Side-chain swaps in an antibody Fv against bacteriohemerythrin

The target was bacteriohemerythrin from Hyphomicrobiales.

Target sequence: MHPALPLGVPEMDADHAALEAMLDRVPHTRDEDLPALYAAIEAEVTSHFAREDVLMEAARVPVLDCHRIRHRELLDAIAARRPTERTSPDALRRTFAELAEAVTAHVDTVDRVTSRFLIAATAAPLEPAQAVG

Starting Fv, numbered sequentially along each chain: VH: DVQLQESGPSLVKPSQTLSLTCSVTGDSGSLFEFSWIRKFPGNRLEYMGFVFSNGFAYYNPSLKSRISITRDTSKNQYYLDLNSVTTEDTATYYCANLIENYWGQGTLVTVSA VL: DIVLTQSPATLSVTPGNSVSLSCRASQSSSNYFHWYQQKSHESPRLLIKYVSTLESGIPSRFSGSGSGTDFTLSINSVETEDFGMYFCQQEYGLEITFGGGTKLEIK

Predicted starting complex, target first:
């Protein structure tokens, strides 16, 4: 995971830094300890998304439903790639690399969009414009 | 790859509505925010607003009384309507996705009697 | 709203020399701050994103720096293809604004 630019929402930024730190441990983690690290990262992503959901609900972010779909997709992908007794250390390290890329993409796109609304809500409440589709 | 292309009239009379279309082609499934930006003859850029694919839109407050940005997801098209135009609305109009850095080539619209 | 003031408005330079373009925000903004180049009849071209990150395909002679209210685009050893308009752009919440531009021209 490349270093994430702060989004300007302290709770999100702290969570992203924690995830980055956990992913940065992968090259320095023994092969036999990788499954435990994977479980720890999954738990942290799950908690991070729950905290984001609370922030979005409290601020009535208009893209909440779209953001929650992306959360569910990423969590499902993480769960599907949980290591088994047959997962080689090399395969698991590739899975960590894919996970790091997916988390980075989520932060740089979905979280970036959401942070704009959260920042606007703390500066002054916004009334969304009506669009007719 | 993703391509954005603006289309619409090049000449609009004062007091009419300027209507433009942004057509999006290519692998655009990850894109869900589309913006309109314009460049005036003096090379000043103005951000006009955006629409999400779910229909939520945000408008620059300076334009809010005259602007509408909408979409048709079945056609993968995004629309700009600017009401009650004057000669000061003469500009090159761009559609863009600023998150992933895609820009249309722009379309010049002249407002003239 | 946040006003971006670019200076100078016009900068004349001999190719091979280095220059710096300034952009000042009227109030502190996020690090969601970008630099664009625009040549006649072209769309804006992203050069630098997030203050200092070089966009893919952009020559390394371009660099960005700054924080808070003061941001700088630097061009080391200007080449003839670098002449044109340069715009800063910021994002804070839902507000997106552009600077007034700096024209880089041959001396």
């Amino acid at each position: 995971m490349h270093p994430a630019l702060p989004l300007g929402v302290p709770e999100m930024d702290a969570d992203h830094a924690a995830l980055e730190a956990m992913l940065d441990r992968v090259p320095h983690t023994r092969d036999e300890d990788l499954p435990a690290l994977y479980a720890a990262i999954e738990a942290e992503v799950t908690s991070h998304f729950a905290r984001e959901d609370v922030l979005m609900e409290a601020a009535r972010v208009p893209v909440l439903d779209c953001h929650r779909i992306r959360h569910r997709e990423l969590l499902d992908a993480i769960a599907a790639r949980r290591p088994t007794e047959r997962t080689s250390p090399d395969a698991l390290r590739r899975t960590f690399a894919e996970l790091a890329e997916a988390v980075t993409a989520h932060v740089d796109t979905v979280d970036r969009v959401t942070s704009r609304f959260l920042i606007a809500a703390t500066a002054a409440p916004l009334e969304p414009a009506q669009a007719v589709g | 790859d993703v391509q954005l292309q603006e289309s619409g009239p090049s000449l609009v009379k004062p007091s009419q509505t300027l209507s433009l279309t942004c057509s999006v082609t290519g692998d655009s499934g990850s894109l869900f925010e589309f913006s309109w930006i314009r460049k005036f003859p003096g090379n000043r850029l103005e951000y006009m607003g955006f629409v999400f694919s779910n229909g939520f839109a945000y408008y620059n407050p300076s334009l809010k009384s005259r602007i509408s940005i909408t979409r048709d997801t079945s056609k993968n098209q995004y629309y700009l309507d600017l009401n009650s135009v004057t000669t000061e609305d003469t500009a090159t109009y761009y559609c863009a996705n600023l998150i992933e850095n895609y820009w249309g080539q722009g379309t010049l619209v002249t407002v003239s009697a | 709203d946040i006003v971006l003031t670019q200076s100078p408005a016009t900068l004349s330079v001999t190719p091979g020399n280095s220059v710096s373009l300034s952009c000042r925000a009227s109030q502190s903004s996020s690090n969601y701050f970008h630099w664009y180049q625009q040549k006649s009849h072209e769309s804006p071209r992203l050069l630098i994103k997030y203050v200092s990150t070089l966009e893919s395909g952009i020559p390394s002679r371009f660099s960005g720096s700054g924080s808070g209210t003061d941001f700088t685009l630097s061009i080391n050893s200007v080449e003839t293809e670098d002449f044109g308009m340069y715009f800063c752009q910021q994002e804070y919440g839902l507000e997106i604004t552009f600077g007034g531009g700096t024209k880089l021209e041959i001396k």

All structures and binding outcomes here came from prediction, and none was measured.

With VH Y59L, VL Y32D and VL Y92W applied, predicted binding was reduced. In the starting design, VL Y32 in CDR-L1 lay against target L7 and R112, VL Y92 in CDR-L3 rested on target I119, and VH Y59 in CDR-H2 only grazed target Q130. The variant could not be placed on the target with confidence. Trading a packing ring for a short carboxylate may have hurt, but the three swaps could not be judged separately.

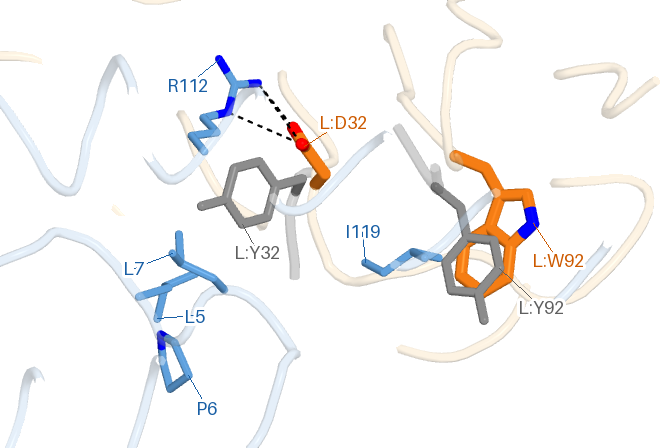
VL Y32D and Y92W near target L7, R112 and I119, with old side chains gray, new ones orange and target residues blue. Each close-up shows one of several predicted models, with close polar atoms joined by dashes; the description keeps to bonds found in a majority of the models.

Judged against the starting design, VH E100D conferred essentially no change in predicted binding. VH E100 in CDR-H3 had leaned on target T109, while the shorter aspartate held no steady contact. VH I99 also left T109, and VH F32 moved from target V113 to R70. The glutamate's contact appeared dispensable, but the swap was not kept.

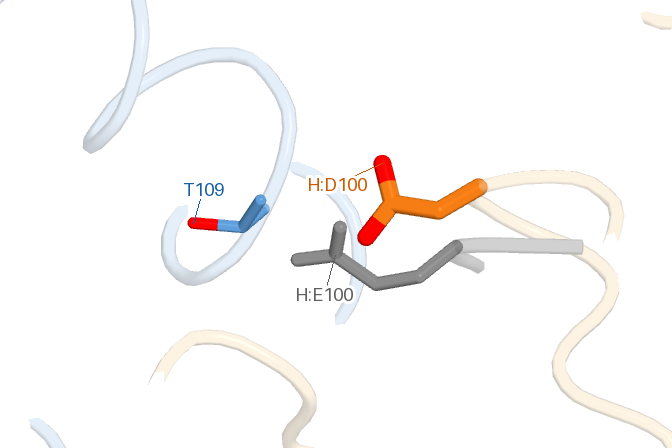
VH E100D beside target T109.

Relative to the starting design, VL E91D seemed to favor complex formation in the model. VL E91 in CDR-L3 had formed salt bridges with target R112 and R116, whereas the aspartate only brushed R116. VH I99 also came off R112, and VL L94 off R116. In exchange, VL N31 hydrogen bonded to R112 and the backbone of target P6, and VL Y32 settled against R116. The shorter acid perhaps let CDR-L1 sit closer while keeping negative charge near the arginines. This became the best design so far.

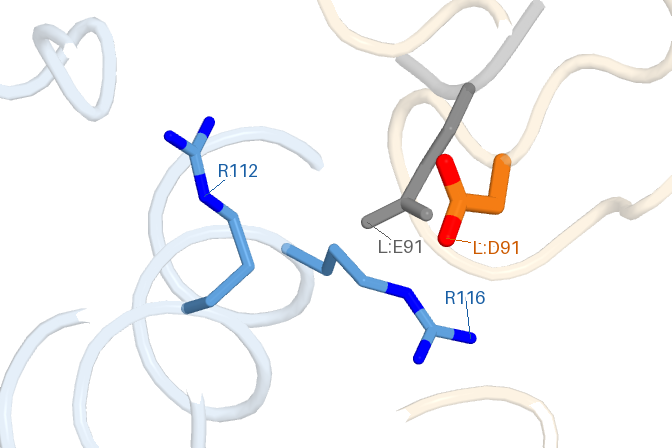
VL E91D with target R112 and R116.

The VL T53A variant was expected to bind on par with the best design so far. VL T53 in CDR-L2 had only skimmed target L5, and alanine made no lasting contact. The hydrogen bond from VL N31 to target R112 also disappeared, at no evident cost. The threonine seemed to contribute little, and the swap was not carried forward.

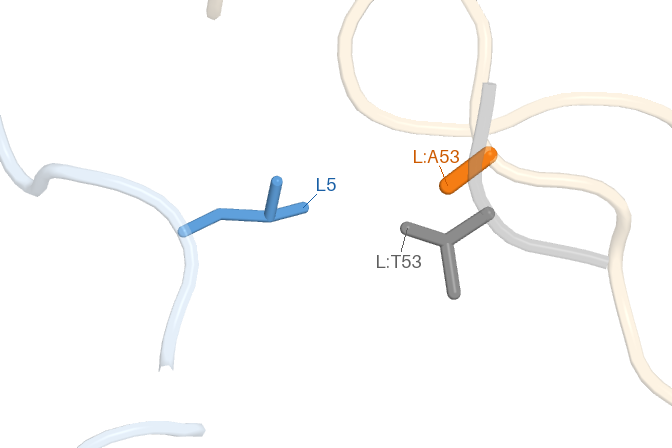
VL T53A beside target L5.

For the VL Y50Q variant, predicted binding deteriorated. The CDR-L2 tyrosine had packed against target L5 and R112, and glutamine kept only L5. VL N31 lost its hydrogen bonds to target P6 and R112, and VL Y32 lost its bond to target S115. A salt bridge and a backbone hydrogen bond from VL D91 to R112 did not compensate. An aromatic face probably supported the arginine better than a flexible amide did, and the tyrosine stayed.

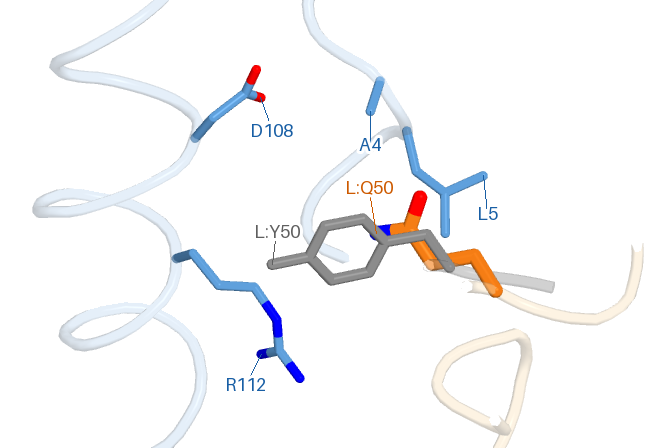
VL Y50Q with target L5, D108 and R112.

A variant combining VH I99H, VL T53W and VL D91W had a predicted affinity far below that of the best design so far. VH I99 in CDR-H3 had covered target T109 and V113, while VL T53 and D91 lightly touched target L5 and R116, respectively. No reliable complex emerged. A polar ring in place of isoleucine, two bulky indoles and the loss of an acid near the arginines were all plausible causes, and all three swaps were dropped.

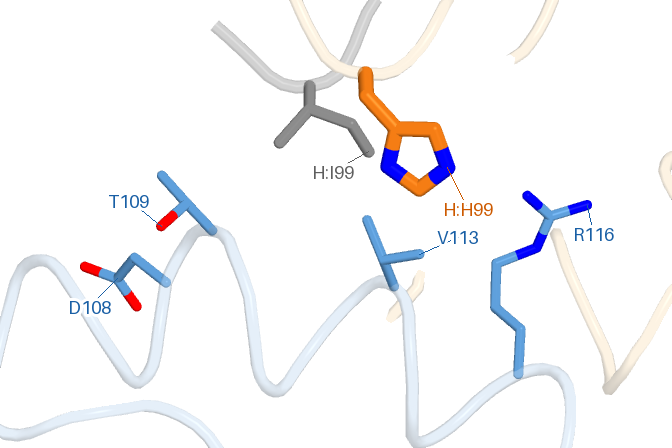
VH I99H among target D108, T109, V113 and R116.

With VL N31R, D91N and L94V applied, modelled binding was greatly reduced. VL N31 had hydrogen bonded to target P6 and R112, VL D91 had sat at the edge of target R116, and VL L94 had packed against target F117 and A120. The model found no convincing arrangement for this variant. The swaps made the surface facing the arginines more positive and shortened a hydrophobic side chain, though this variant could not show which mattered. None was kept.

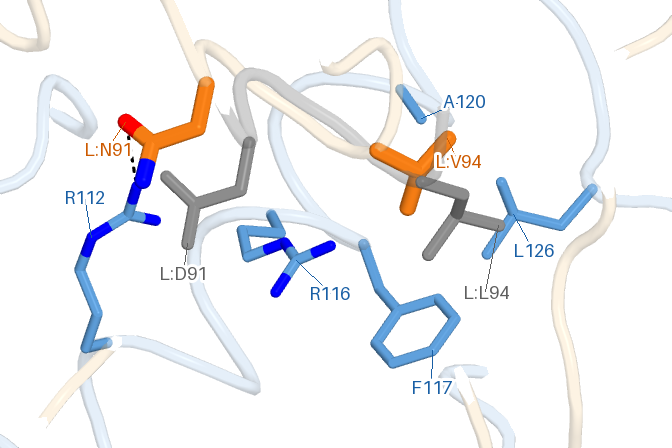
VL L94V and D91N with target R112, R116, F117 and A120.

Judged against the best design so far, VL T53N left computed binding about the same. Asparagine grazed target L5 just as threonine had, and the hydrogen bond from VL Y32 to target S115 was lost. Together with the alanine result, this suggested a peripheral position tolerant of small side chains. The threonine was retained.

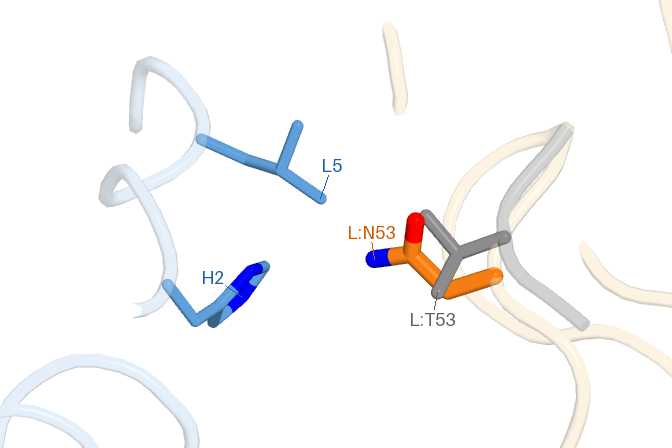
VL T53N near target H2 and L5.

Relative to the best design so far, VH F50L and F52R together with VL N31I seemed to strongly disfavor complex formation in the prediction. In CDR-H2, VH F50 had contacted target F117, and VH F52 had spanned target V63, V113 and F117. The variant had no dependable binding geometry. Arginine was probably a poor match for that hydrophobic patch, and isoleucine could not make the side-chain hydrogen bonds of VL N31. The blame could not be divided, and the set was discarded.

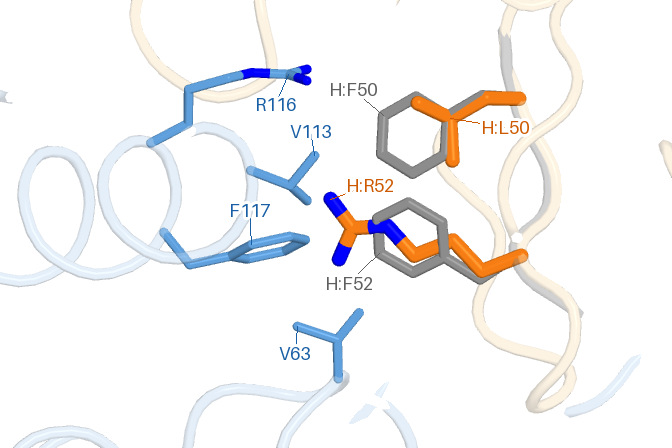
VH F52R and F50L laid onto the earlier design's pose, with target V63, V113, R116 and F117.

The VH F56Y variant was predicted to bind much more strongly than the best design so far. The CDR-H2 phenylalanine had packed on target P62 and F117. Tyrosine kept both and also reached target V63, P128 and A129. VH N54 gained a hydrogen bond to target D65, VH Y59 met target Q130 and VL D91 packed against target R116, although VL Y32 lost its bond to target S115. The hydroxyl may have suited a partly exposed edge while the ring preserved the hydrophobic contact. This became the best design so far.

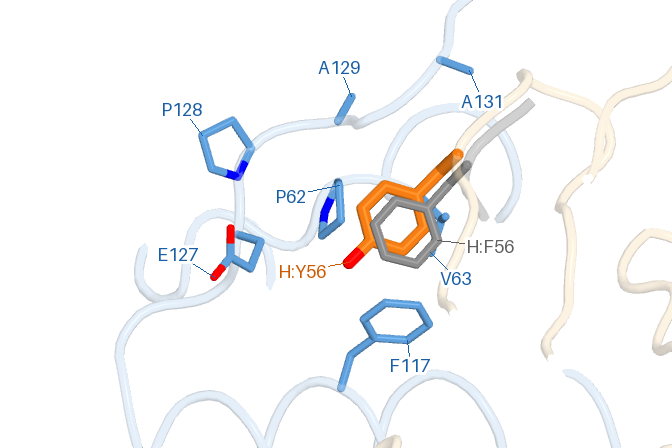
VH F56Y with target P62, V63, F117, P128 and A129.

For the VL N31R variant, predicted binding deteriorated sharply. The asparagine had hydrogen bonded to the target P6 backbone and to R112, and with arginine there the complex could not be modelled with confidence. A long cation next to target R112 likely brought both crowding and repulsion. This swap alone might therefore have accounted for the earlier triple variant containing it, and it was again dropped.

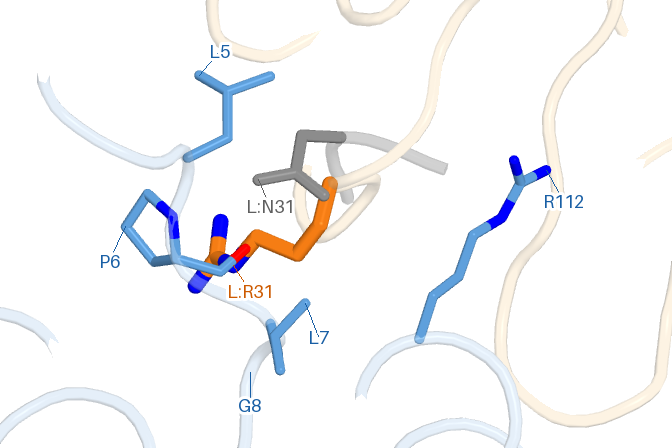
VL N31R near target L5, P6, L7 and R112.

The variant carrying VH G29I had a computed affinity roughly matching the best design so far. The backbone of VH G29 in CDR-H1 had hydrogen bonded to target R70. Isoleucine held no steady contact, and VH S30 lost its backbone bond to R70 too. Around target R112, contacts from VL N31 and Y32 gave way to packing by VH I99 and hydrogen bonds from VL H34 and Y50. The changes apparently balanced, and the glycine stayed.

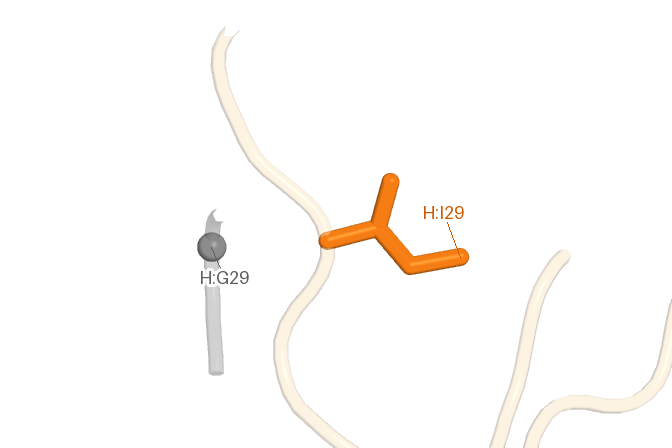
VH G29I, with no target residue close enough to be drawn.

With VL G93R applied, expected binding was reduced. The CDR-L3 glycine had made a backbone hydrogen bond to target R116, whereas arginine only brushed target R116, I119 and A123. VH N54, Y56 and Y59 lost their respective contacts with target D65, V63 and Q130, and new contacts at target R112 and S115 did not make up the difference. A large positive side chain probably disturbed the loop's close approach to R116, and it was not kept.

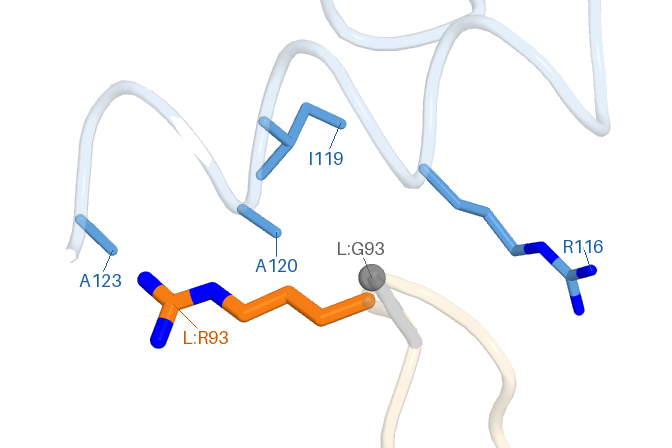
VL G93R with target R116, I119, A120 and A123.

Judged against the best design so far, VH S30G, L31I and F52L together conferred improved binding in the prediction. In CDR-H1, VH G30 kept the backbone hydrogen bond to target R70, and VH I31 grazed R70 as leucine had. VH L52 retained target V63 and F117 but gave up V113. VH E33 now packed on V113, and VH F32 gained target C66 and H67, while VH Y56 and Y59 shed some peripheral contacts. A smaller residue at VH 52 or a more flexible CDR-H1 may have let VH F32 settle in, but no swap was tested alone. All three entered the best design so far.

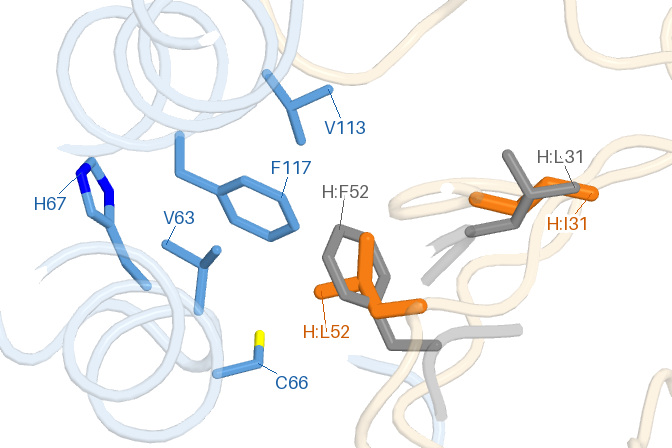
VH F52L and L31I with target V63, C66, H67, V113 and F117.

Relative to the best design so far, VL I96Y seemed to disfavor the modelled complex. The CDR-L3 isoleucine had scarcely reached target R116, and tyrosine both packed against it and hydrogen bonded to it. However, VH G30, F32 and E33 lost their respective contacts with target R70, H67 and V113. The larger ring may have won its local contacts by shifting VH, and the swap was dropped.

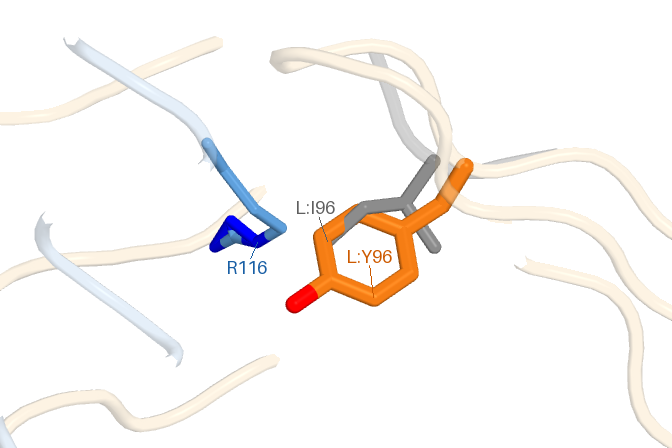
VL I96Y beside target R116.

The VH Y58R variant was expected to bind about as well as the best design so far. Neither side chain at this CDR-H2 position held a steady target contact, which probably explained the tolerance. VH F32 lost target H67 and R70, and VH E33 lost its packing on target V113, so those contacts alone did not track the outcome. The tyrosine was retained.

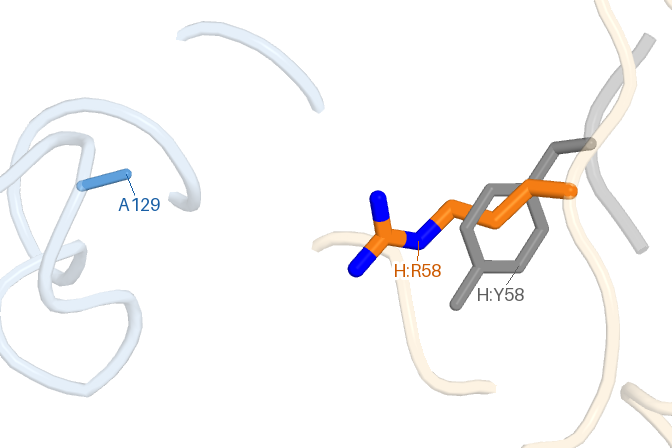
VH Y58R near target A129.

For the VH E100K variant, computed binding deteriorated. Lysine rested on target T109 as glutamate had, and VL I96 gained target R116, but VH G30, F32 and I99 lost target R70, H67 and V113, respectively. Since aspartate had been tolerated here without a steady contact, the positive charge was the likelier problem on this arginine-rich face. The swap was not kept.

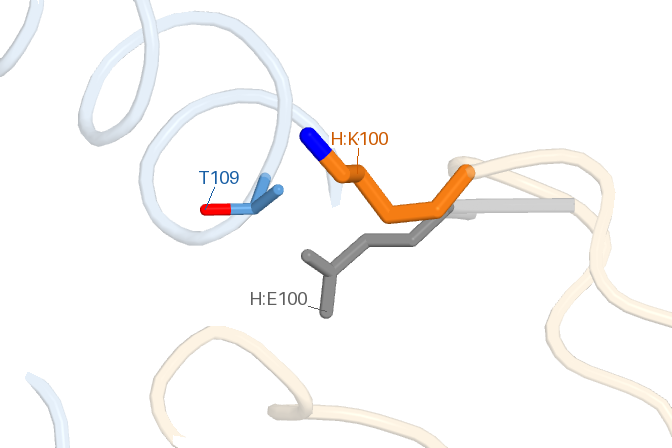
VH E100K beside target T109.

The best design overall carried VH S30G, L31I, F52L and F56Y with VL E91D. It was predicted to bind far better than the start, with moderate confidence in the interface.

Final Fv: VH: DVQLQESGPSLVKPSQTLSLTCSVTGDSGGIFEFSWIRKFPGNRLEYMGFVLSNGYAYYNPSLKSRISITRDTSKNQYYLDLNSVTTEDTATYYCANLIENYWGQGTLVTVSA VL: DIVLTQSPATLSVTPGNSVSLSCRASQSSSNYFHWYQQKSHESPRLLIKYVSTLESGIPSRFSGSGSGTDFTLSINSVETEDFGMYFCQQDYGLEITFGGGTKLEIK

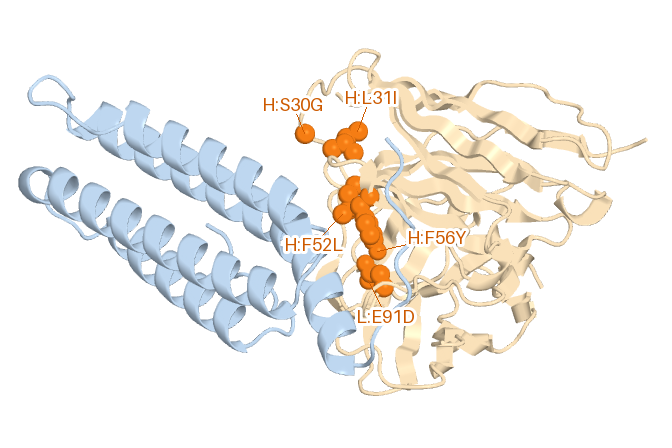
The whole final complex, with the target pale blue, the binder pale orange and side chains that differ from the start as orange spheres.

Overall, the predictions favored hydrophobic cover for target P62, V63, V113 and F117, supplied by VH F32, F50, L52, Y56 and I99 and by VL L94. Tyrosine did much better than phenylalanine at VH 56, and leucine served at VH 52 alongside the CDR-H1 swaps. Target R112 and R116 were best met by acids, aromatic rings and hydrogen bonding groups. In the final model, VH E33 formed a salt bridge with R116, the short VL D91 formed one with R112, and VL Y32 and Y50 lay along the arginines. Small residues suited the close approaches, with asparagine at VL 31 bonding to the target P6 backbone and glycine at VL 93 to R116.

The predictions disfavored positive charge at VL 31, VL 93 and VH 100, glutamine in place of the ring at VL 50, and a bulky tyrosine at VL 96, even though it added local contacts. The swaps tried singly at VH 29, VH 58 and VL 53 made little predicted difference.